# Nanobody substitutions against a DUF4391 protein

The target is a DUF4391 domain-containing protein from Peptoniphilus coxii.

Target sequence: MFNLPKGTEIKPPKIIYKKHIYEKFKDQFTGKKRENFDEDISRVTLTHELSERSLHLPKTEEVPAIFVAQIDLKTRDYREENIIFLSKLFGQKMLLVLAFEGKYKPALYEEKLLSGEWQGEEDIDLELRGLDLKSLWENLARAIGEIIIEEGKTLQEQIQREEEKEKLKMQIRSLEKRAQREKQSKKKLELFREIKKYKKELEEM

Starting nanobody, numbered sequentially along the chain: QVQLQESGGGLVQAGGSLRLSCAASGSKVSDYDITWYRQAPGKQREWVATMYLDGELEYASSVEGRFTLSRDNAKNTVYLQMNSLKPEDTAVYYCNLKPLLTDYWGQGTQVTVSS

The two are predicted to dock like this:
Amino acid sequence: MFNLPKGTEIKPPKIIYKKHIYEKFKDQFTGKKRENFDEDISRVTLTHELSERSLHLPKTEEVPAIFVAQIDLKTRDYREENIIFLSKLFGQKMLLVLAFEGKYKPALYEEKLLSGEWQGEEDIDLELRGLDLKSLWENLARAIGEIIIEEGKTLQEQIQREEEKEKLKMQIRSLEKRAQREKQSKKKLELFREIKKYKKELEEM
Amino acid sequence: QVQLQESGGGLVQAGGSLRLSCAASGSKVSDYDITWYRQAPGKQREWVATMYLDGELEYASSVEGRFTLSRDNAKNTVYLQMNSLKPEDTAVYYCNLKPLLTDYWGQGTQVTVSS
């Protein structure tokens, strides 16, 4: 399954029931948030454990194990917050495989949600590269996120920098919309000054 | 607190039958997936059978057709009926409940099948 070694399979696969999630995390799943989760998620199944025992690769303090879970989706237009919640559920590194209408998409959380493209079942290939579990995890993240690491940066630093750039771009667009609608001359000028500041910051990144 | 107690193990001749029981307290057996595992000396723990929350049953190929799961909700107990027993079925059998994060395990019951 997913071209993963049979020795990594969890037998039987562990079904993570939504009713148990809601019971454990009832403060987070009130009202609309619960409805959104039910609308997006059909089934969560823990399918593989990538560990020192199962792969014969040294574990590391940062990555003591990696778990693989299949997420059966009800919609292609799922909310990323639901996937991020699932990626953190066990307090361990989680490699997620999203499934919708016979198509599959790998995803994982590293500073942000990284996801690949929708593929046919036979086309998904989670190639396991690395000399320890930390490097294995980082190589999965690089492949899934199609990340090119600038010279002298770590994976985490590169992801953080790309996220900061995206956040700044969104702030600029939000300020531009506010400035367009603002009728007070003084406030409008203040917004333009702030936009100019942030655009300069973005250029220097 | 959730506690599981297996019983019904023992010594039986090949071709014989045993019924294992897993009685739960502190939680309902109907709220979780229920799994039987077994472990022979010097071997890894082996999955035997699962009763899923929706009532679906699944068996390892080595026991399918010989072993049968059932549940009595009033007694909060799951049963594993083991028929046509073979010497290779000799092991400690464990009952397991699967909540969200941490599984619950019983202490195990010994099954010994003599040739």

Every structure and binding outcome described here is computed, not measured.

## Aspartate 103 to glutamate

Modelling aspartate 103 to glutamate suggests a large downgrade in binding. In the starting design, the first template, this CDR3 residue forms a salt bridge with target Lys14. Glutamate keeps the charge and adds reach, yet the variant has no reliable placement on the target, so contacts cannot explain the drop.

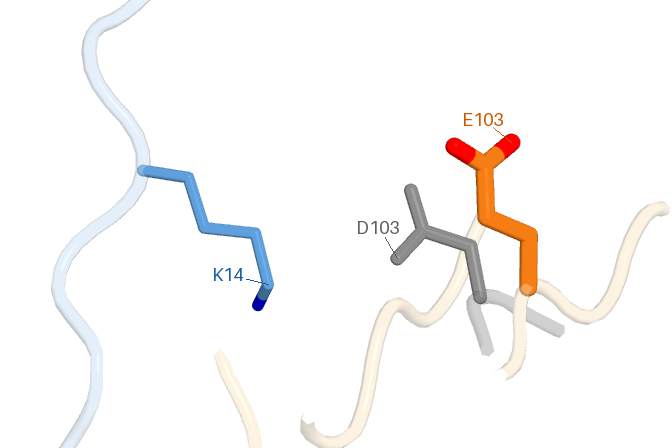
Aspartate 103 to glutamate beside target Lys14, with the old side chain gray, the new one orange and target residues blue. In every panel, a dashed line is a polar contact in that particular model; the discussion ignores those that don't recur across predictions.

## Tyrosine 52 to isoleucine

Changing tyrosine 52 to isoleucine severely impairs predicted binding. The CDR2 tyrosine rests against Ile15 in a target loop, whereas the variant finds no convincing binding mode. Isoleucine branches close to the backbone and may fit this position poorly.

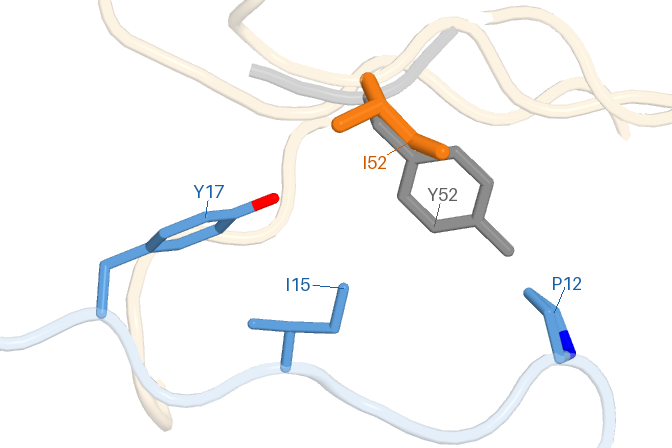
Tyrosine 52 to isoleucine, overlaid on the template's pose, with target Pro12, Ile15 and Tyr17.

## Leucine 53 to methionine

The leucine 53 to methionine variant is predicted to bind about as well as the template. Both hydrophobic side chains let this CDR2 position lie against target Tyr17. A backbone hydrogen bond to that tyrosine disappears at little apparent cost, and leucine stays.

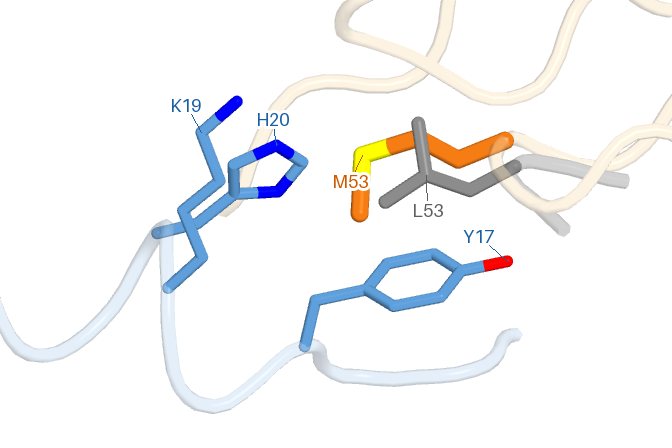
Leucine 53 to methionine near target Tyr17, Lys19 and His20.

## Leucine 53 to isoleucine and lysine 98 to phenylalanine

With leucine 53 to isoleucine and lysine 98 to phenylalanine, predicted binding improves, and the variant becomes the template. Ile53 still touches target Tyr17, without the backbone hydrogen bond. In CDR3, Lys98 only grazed target His20, while Phe98 lies against target Lys14 and Leu46.

Target Lys14 trades hydrogen bonds with the backbone of binder Pro99 and Leu100 for bonds with binder Tyr37 and Asn96. Binder Leu100 leaves target Ile21 and meets Phe90. A ring plausibly suits a leucine and a lysine's hydrocarbon stem better than another positive charge would, but neither substitution is tested alone.

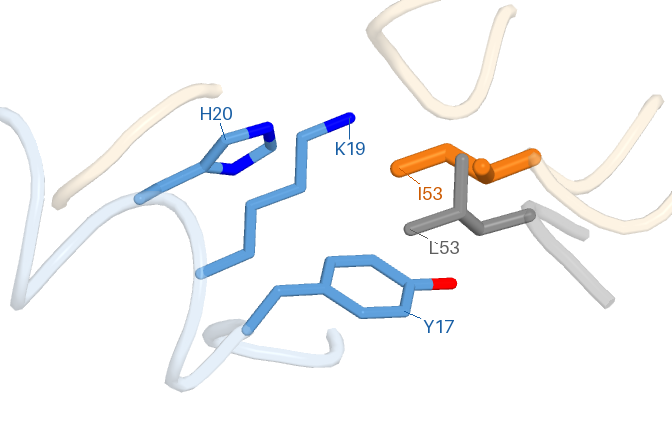
Leucine 53 to isoleucine near target Tyr17, Lys19 and His20.

## Threonine 35 to tryptophan and leucine 100 to methionine

Together, threonine 35 to tryptophan and leucine 100 to methionine are predicted to destabilize binding. In CDR1, Trp35 keeps threonine's contact with target Pro12 and also reaches Lys14. In CDR3, Met100 retains leucine's contacts with target His20, Lys24 and Phe90. Target Lys14 loses its hydrogen bond to binder Tyr37 and pairs with binder Asp103. The bulky indole may displace the lysine, though either substitution could be responsible.

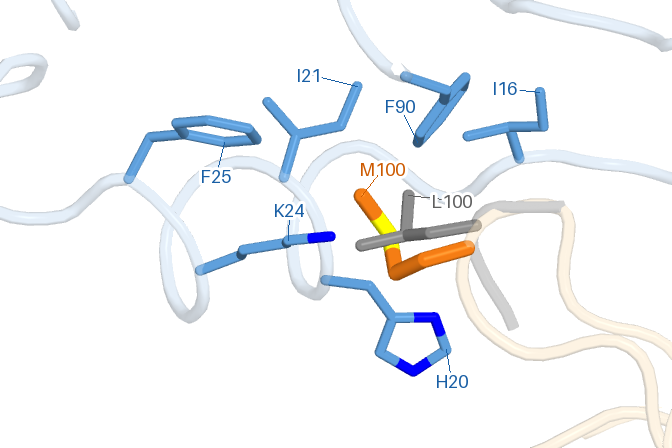
Leucine 100 to methionine among target Ile16, His20, Ile21, Lys24, Phe25 and Phe90.

## Aspartate 31 to glutamine and phenylalanine 98 to leucine

If the binder carries aspartate 31 to glutamine and phenylalanine 98 to leucine, its affinity is expected to fall sharply. In the template, the backbone of CDR1 Asp31 bonds to target His20, and Phe98 covers target Lys14 and Leu46. The variant drops both a charge and a ring and has no dependable pose, so the two effects cannot be separated.

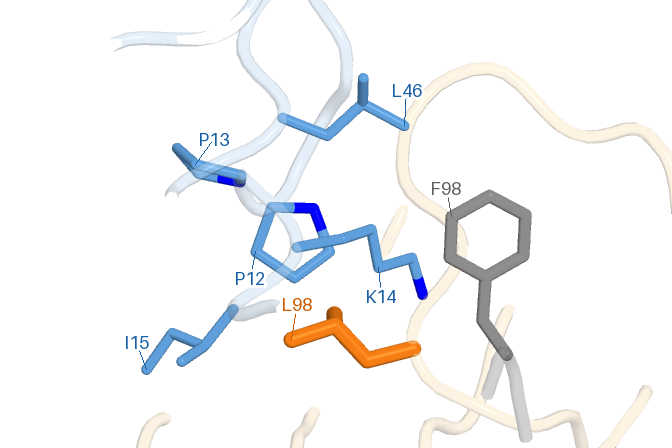
Phenylalanine 98 to leucine, overlaid on the template's pose, with target Pro12, Pro13, Lys14, Ile15 and Leu46.

## Isoleucine 53 to arginine

In silico, isoleucine 53 to arginine looks like a major downgrade. Isoleucine sits against target Tyr17, but the arginine variant cannot be placed with confidence. A long, charged side chain may be unwelcome at a spot that accepts leucine, methionine and isoleucine.

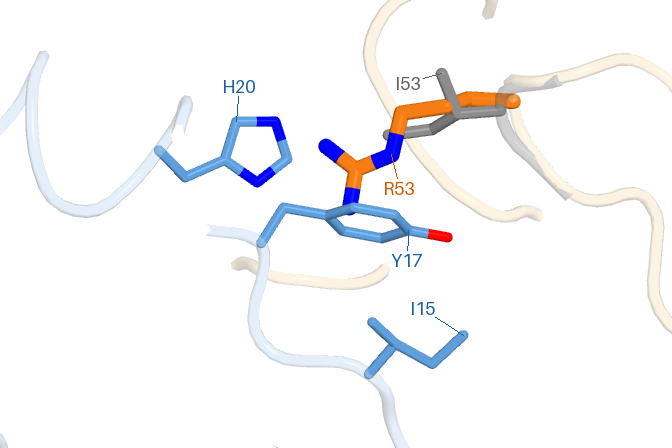
Isoleucine 53 to arginine, overlaid on the template's pose, with target Ile15, Tyr17 and His20.

## Leucine 101 to methionine

Changing leucine 101 to methionine enhances predicted binding, giving a new template. The CDR3 leucine touches target Leu46 and Phe90. Methionine keeps these and extends to target Ile16, Phe67 and Met94, probably because its flexible, unbranched chain reaches further into this hydrophobic pocket of strand and loop residues. Binder Thr35 also gains a hydrogen bond to target Lys14, and binder Leu100 regains target Ile21.

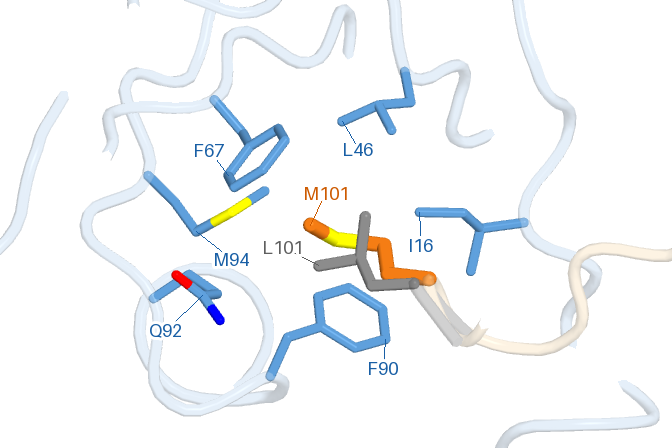
Leucine 101 to methionine among target Ile16, Leu46, Phe67, Phe90, Gln92 and Met94.

## Aspartate 33 to lysine and methionine 101 to tyrosine

The variant combining aspartate 33 to lysine and methionine 101 to tyrosine is modelled as a far weaker binder than the template. CDR1 Asp33 touches and hydrogen-bonds to target Tyr17, while Met101 occupies the hydrophobic pocket. No credible pose emerges after the substitutions, and the charge reversal, the rigid ring or both could be the cause.

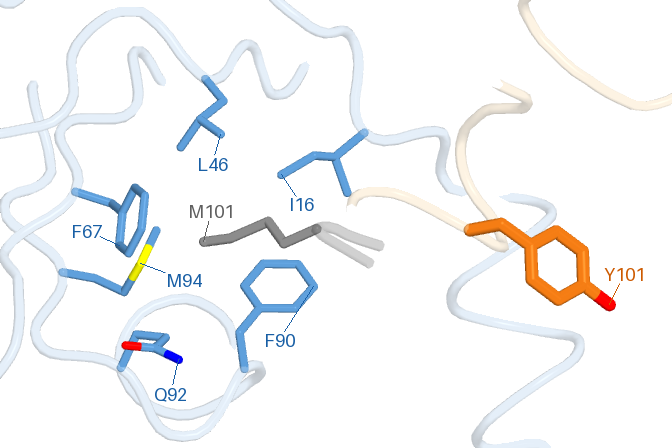
Methionine 101 to tyrosine, overlaid on the template's pose, with target Ile16, Leu46, Phe67, Phe90 and Met94.

## Leucine 100 to isoleucine

With leucine 100 to isoleucine, predicted binding deteriorates. Both isomers contact target His20, Ile21 and Lys24 on a helix, along with Phe90. The losses lie elsewhere: binder Met101 pulls away from target Ile16 and Met94, and binder Thr35 no longer bonds to target Lys14. Branching nearer the backbone may shift CDR3 enough to unseat the neighboring methionine.

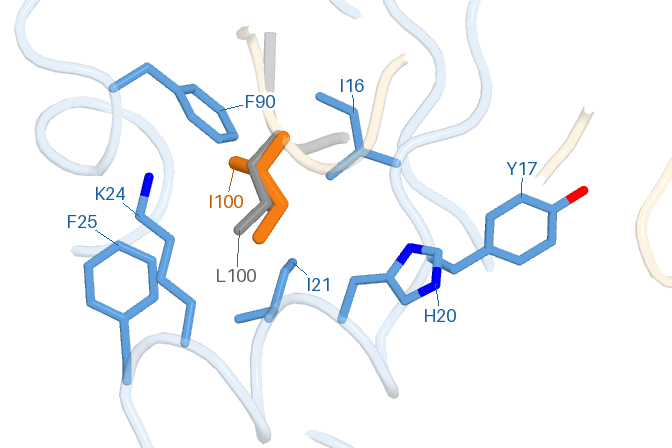
Leucine 100 to isoleucine near target His20, Ile21, Lys24 and Phe90.

## Phenylalanine 98 to methionine

Phenylalanine 98 to methionine is predicted to be strongly destabilizing for binding. The ring's contacts with target Lys14 and Leu46 give way to an uncertain pose. Since methionine is also hydrophobic, the flat, rigid shape of phenylalanine probably matters here.

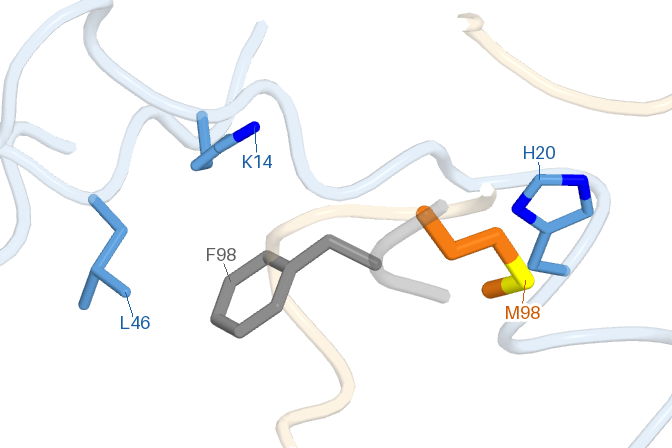
Phenylalanine 98 to methionine, overlaid on the template's pose, with target Lys14, His20 and Leu46.

## Proline 99 to tyrosine

If the binder carries proline 99 to tyrosine, its affinity is expected to rise, and this variant takes over as template. The CDR3 proline only brushes target His20, whereas tyrosine settles against it. Binder Phe98 adds target Ile16, although binder Thr35 loses its bond to target Lys14. The gain may come from ring-to-ring contact, from relaxing proline's constraint on the loop, or both.

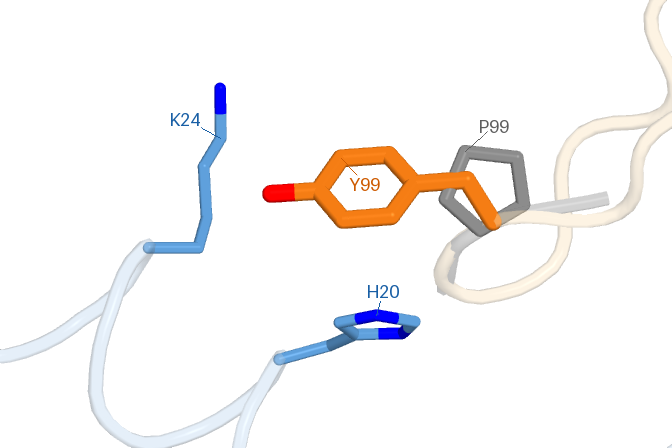
Proline 99 to tyrosine beside target His20 and Lys24.

## Isoleucine 53 to valine and phenylalanine 98 to leucine

Modelling isoleucine 53 to valine with phenylalanine 98 to leucine points to a steep downgrade. The binder shifts: Val53 meets target Lys33 instead of Tyr17, and Leu98 only skims Lys33, whereas phenylalanine covered target Lys14, Ile15, Ile16 and Leu46. Binder Tyr37 loses its bond to target Lys14, and binder Met101 loses target Ile16 and Met94. This fits a need for the ring at 98, though the smaller valine may contribute.

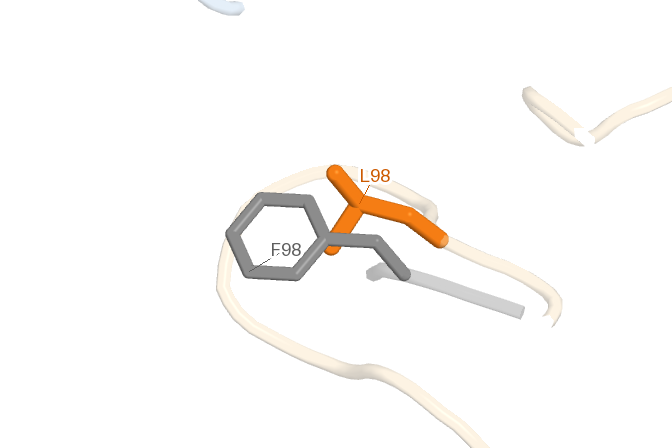
Phenylalanine 98 to leucine, with the old binder overlaid on the new pose and no target residue near enough to draw.

## Aspartate 54 to serine

Changing aspartate 54 to serine has no net effect on predicted binding, and aspartate stays. Neither side chain at this CDR2 position makes lasting contact with the target, which likely explains why the charge is dispensable.

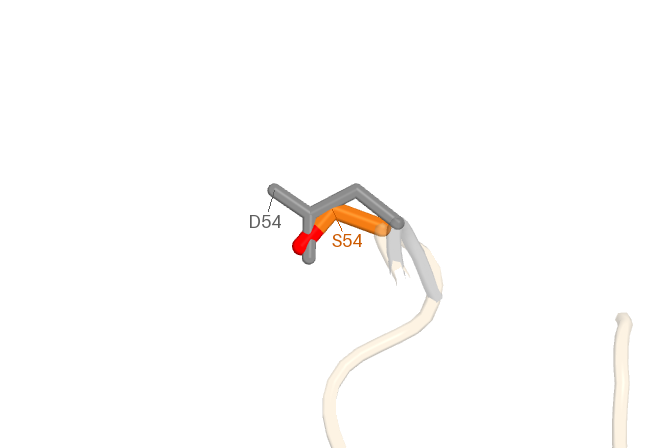
Aspartate 54 to serine, with no target residue near enough to draw.

## Phenylalanine 98 to tryptophan

The phenylalanine 98 to tryptophan variant is modelled as a weaker binder than the template. Tryptophan keeps target Lys14 and Leu46 and hydrogen-bonds to the backbone of Ile15, but gives up packing against Ile15 and Ile16. Binder Tyr99 gains a bond to target Glu23, while binder Tyr37 loses one to the backbone of target Lys11. The larger ring appears to fit less snugly, and the new bonds seem not to compensate.

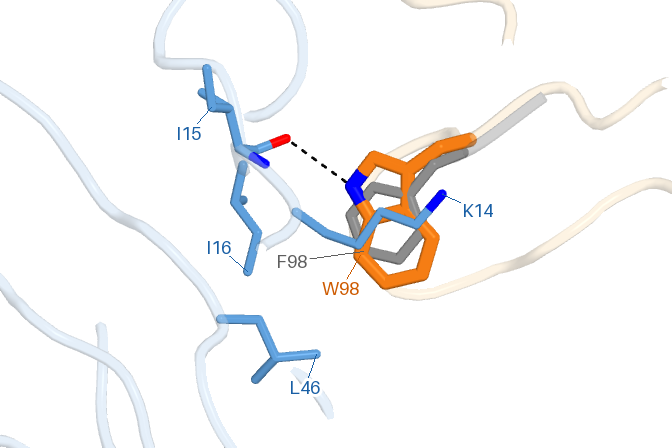
Phenylalanine 98 to tryptophan against target Lys14, Ile15, Ile16 and Leu46.

## Tyrosine 52 to leucine

With tyrosine 52 to leucine, predicted binding holds steady, and tyrosine stays. Leucine gives up the contact with target Ile15 and only grazes target Tyr17, so this template apparently does not need the ring. The much poorer result for isoleucine could reflect its branching or the earlier template, and the contacts do not settle which.

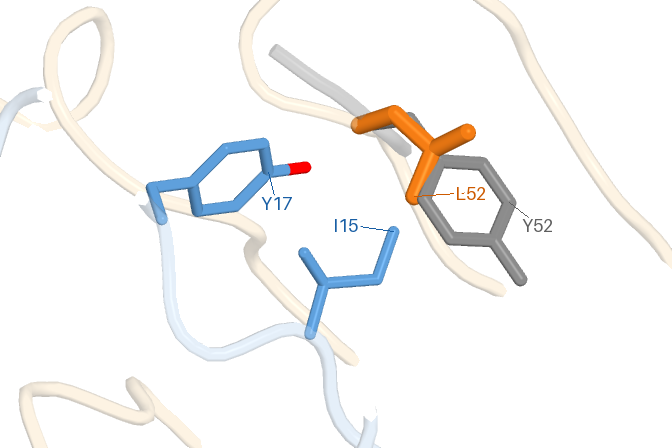
Tyrosine 52 to leucine near target Ile15 and Tyr17.

## Aspartate 31 to glutamate and tyrosine 99 to asparagine

Combining aspartate 31 to glutamate with tyrosine 99 to asparagine is predicted to destabilize binding. Glu31 keeps the backbone bond to target His20 but loses the salt bridge that Asp31 makes with target Lys19 in this template. The small Asn99 hardly reaches His20, against which tyrosine packed. Either loss could account for the decline, which occurs even though binder Asp103 pairs with target Lys14.

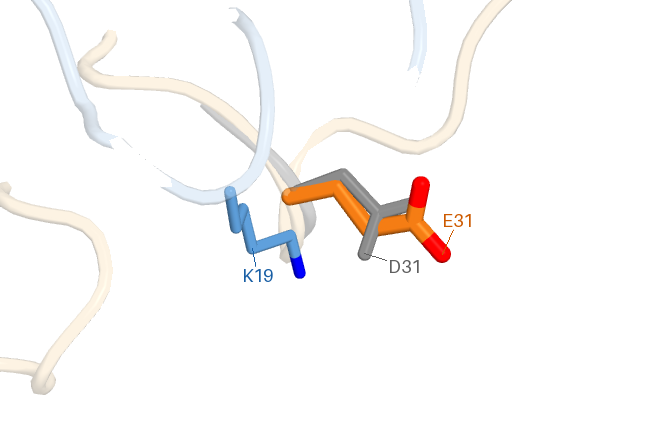
Aspartate 31 to glutamate beside target Lys19.

## Methionine 101 to tyrosine

If the binder carries methionine 101 to tyrosine alone, its affinity is expected to fall. Tyrosine retains target Phe90 but loses Ile16, Leu46, Phe67 and Met94, suggesting that a rigid ring with a polar tip cannot follow methionine into the pocket. Binder Phe98 also loses target Leu46. The salt bridge between binder Asp103 and target Lys14 appears again without rescuing the variant.

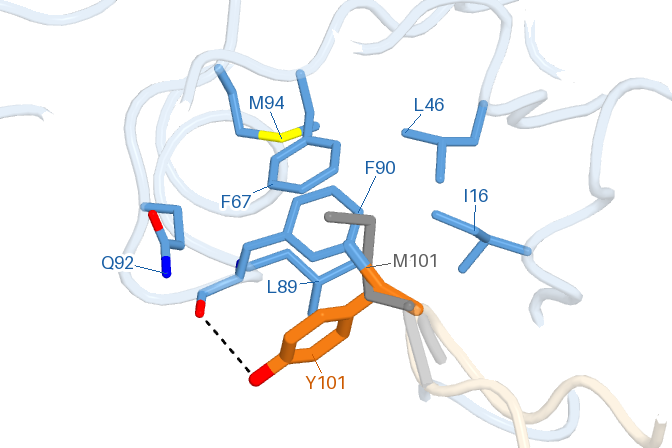
Methionine 101 to tyrosine among target Ile16, Leu46, Phe67, Phe90 and Met94.

## The final design and what the target favors

The best design carries leucine 53 to isoleucine, lysine 98 to phenylalanine, proline 99 to tyrosine and leucine 101 to methionine. It has a confidently modelled interface and is predicted to bind far better than the starting nanobody.

Final sequence: QVQLQESGGGLVQAGGSLRLSCAASGSKVSDYDITWYRQAPGKQREWVATMYIDGELEYASSVEGRFTLSRDNAKNTVYLQMNSLKPEDTAVYYCNLFYLMTDYWGQGTQVTVSS

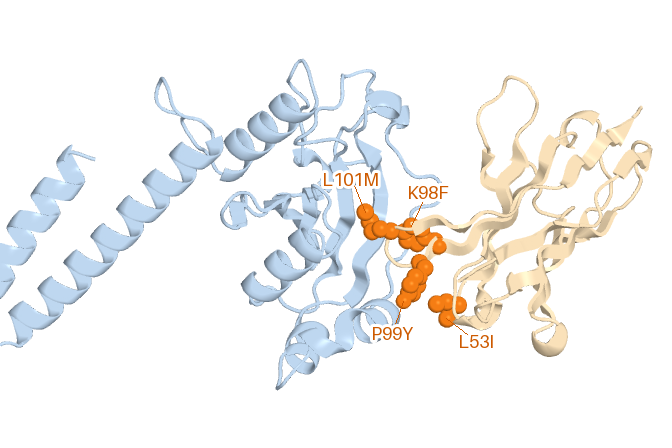
The final complex, with the target pale blue, the binder pale orange and side chains that differ from the start shown as orange spheres.

The predictions favor a closely fitted, largely hydrophobic CDR3. They prefer phenylalanine at 98 against target Lys14, Ile15, Ile16 and Leu46, and tyrosine at 99 against target His20. Leucine at 100 suits the target helix and Phe90, and flexible methionine at 101 reaches the pocket formed by target Ile16, Leu46, Phe67, Phe90 and Met94.

Around this core, the models retain binder Asp31 by target Lys19 and His20, binder Tyr32 on His20, and binder Asp33 with a medium-sized hydrophobic residue at 53 on target Tyr17. Binder Tyr37 and Asn96 hydrogen-bond to target Lys14, while framework Tyr37 and Trp47 rest on target Pro12. Binder position 54 tolerates serine, and 52 tolerates leucine.

The predictions argue against aliphatic side chains or tryptophan at 98, isoleucine at 100, tyrosine at 101 and arginine at 53 and, on the starting design, against isoleucine at 52 and glutamate at 103. They also disfavor trading the close packing of binder Phe98 and Met101 for an extra hydrogen bond or salt bridge.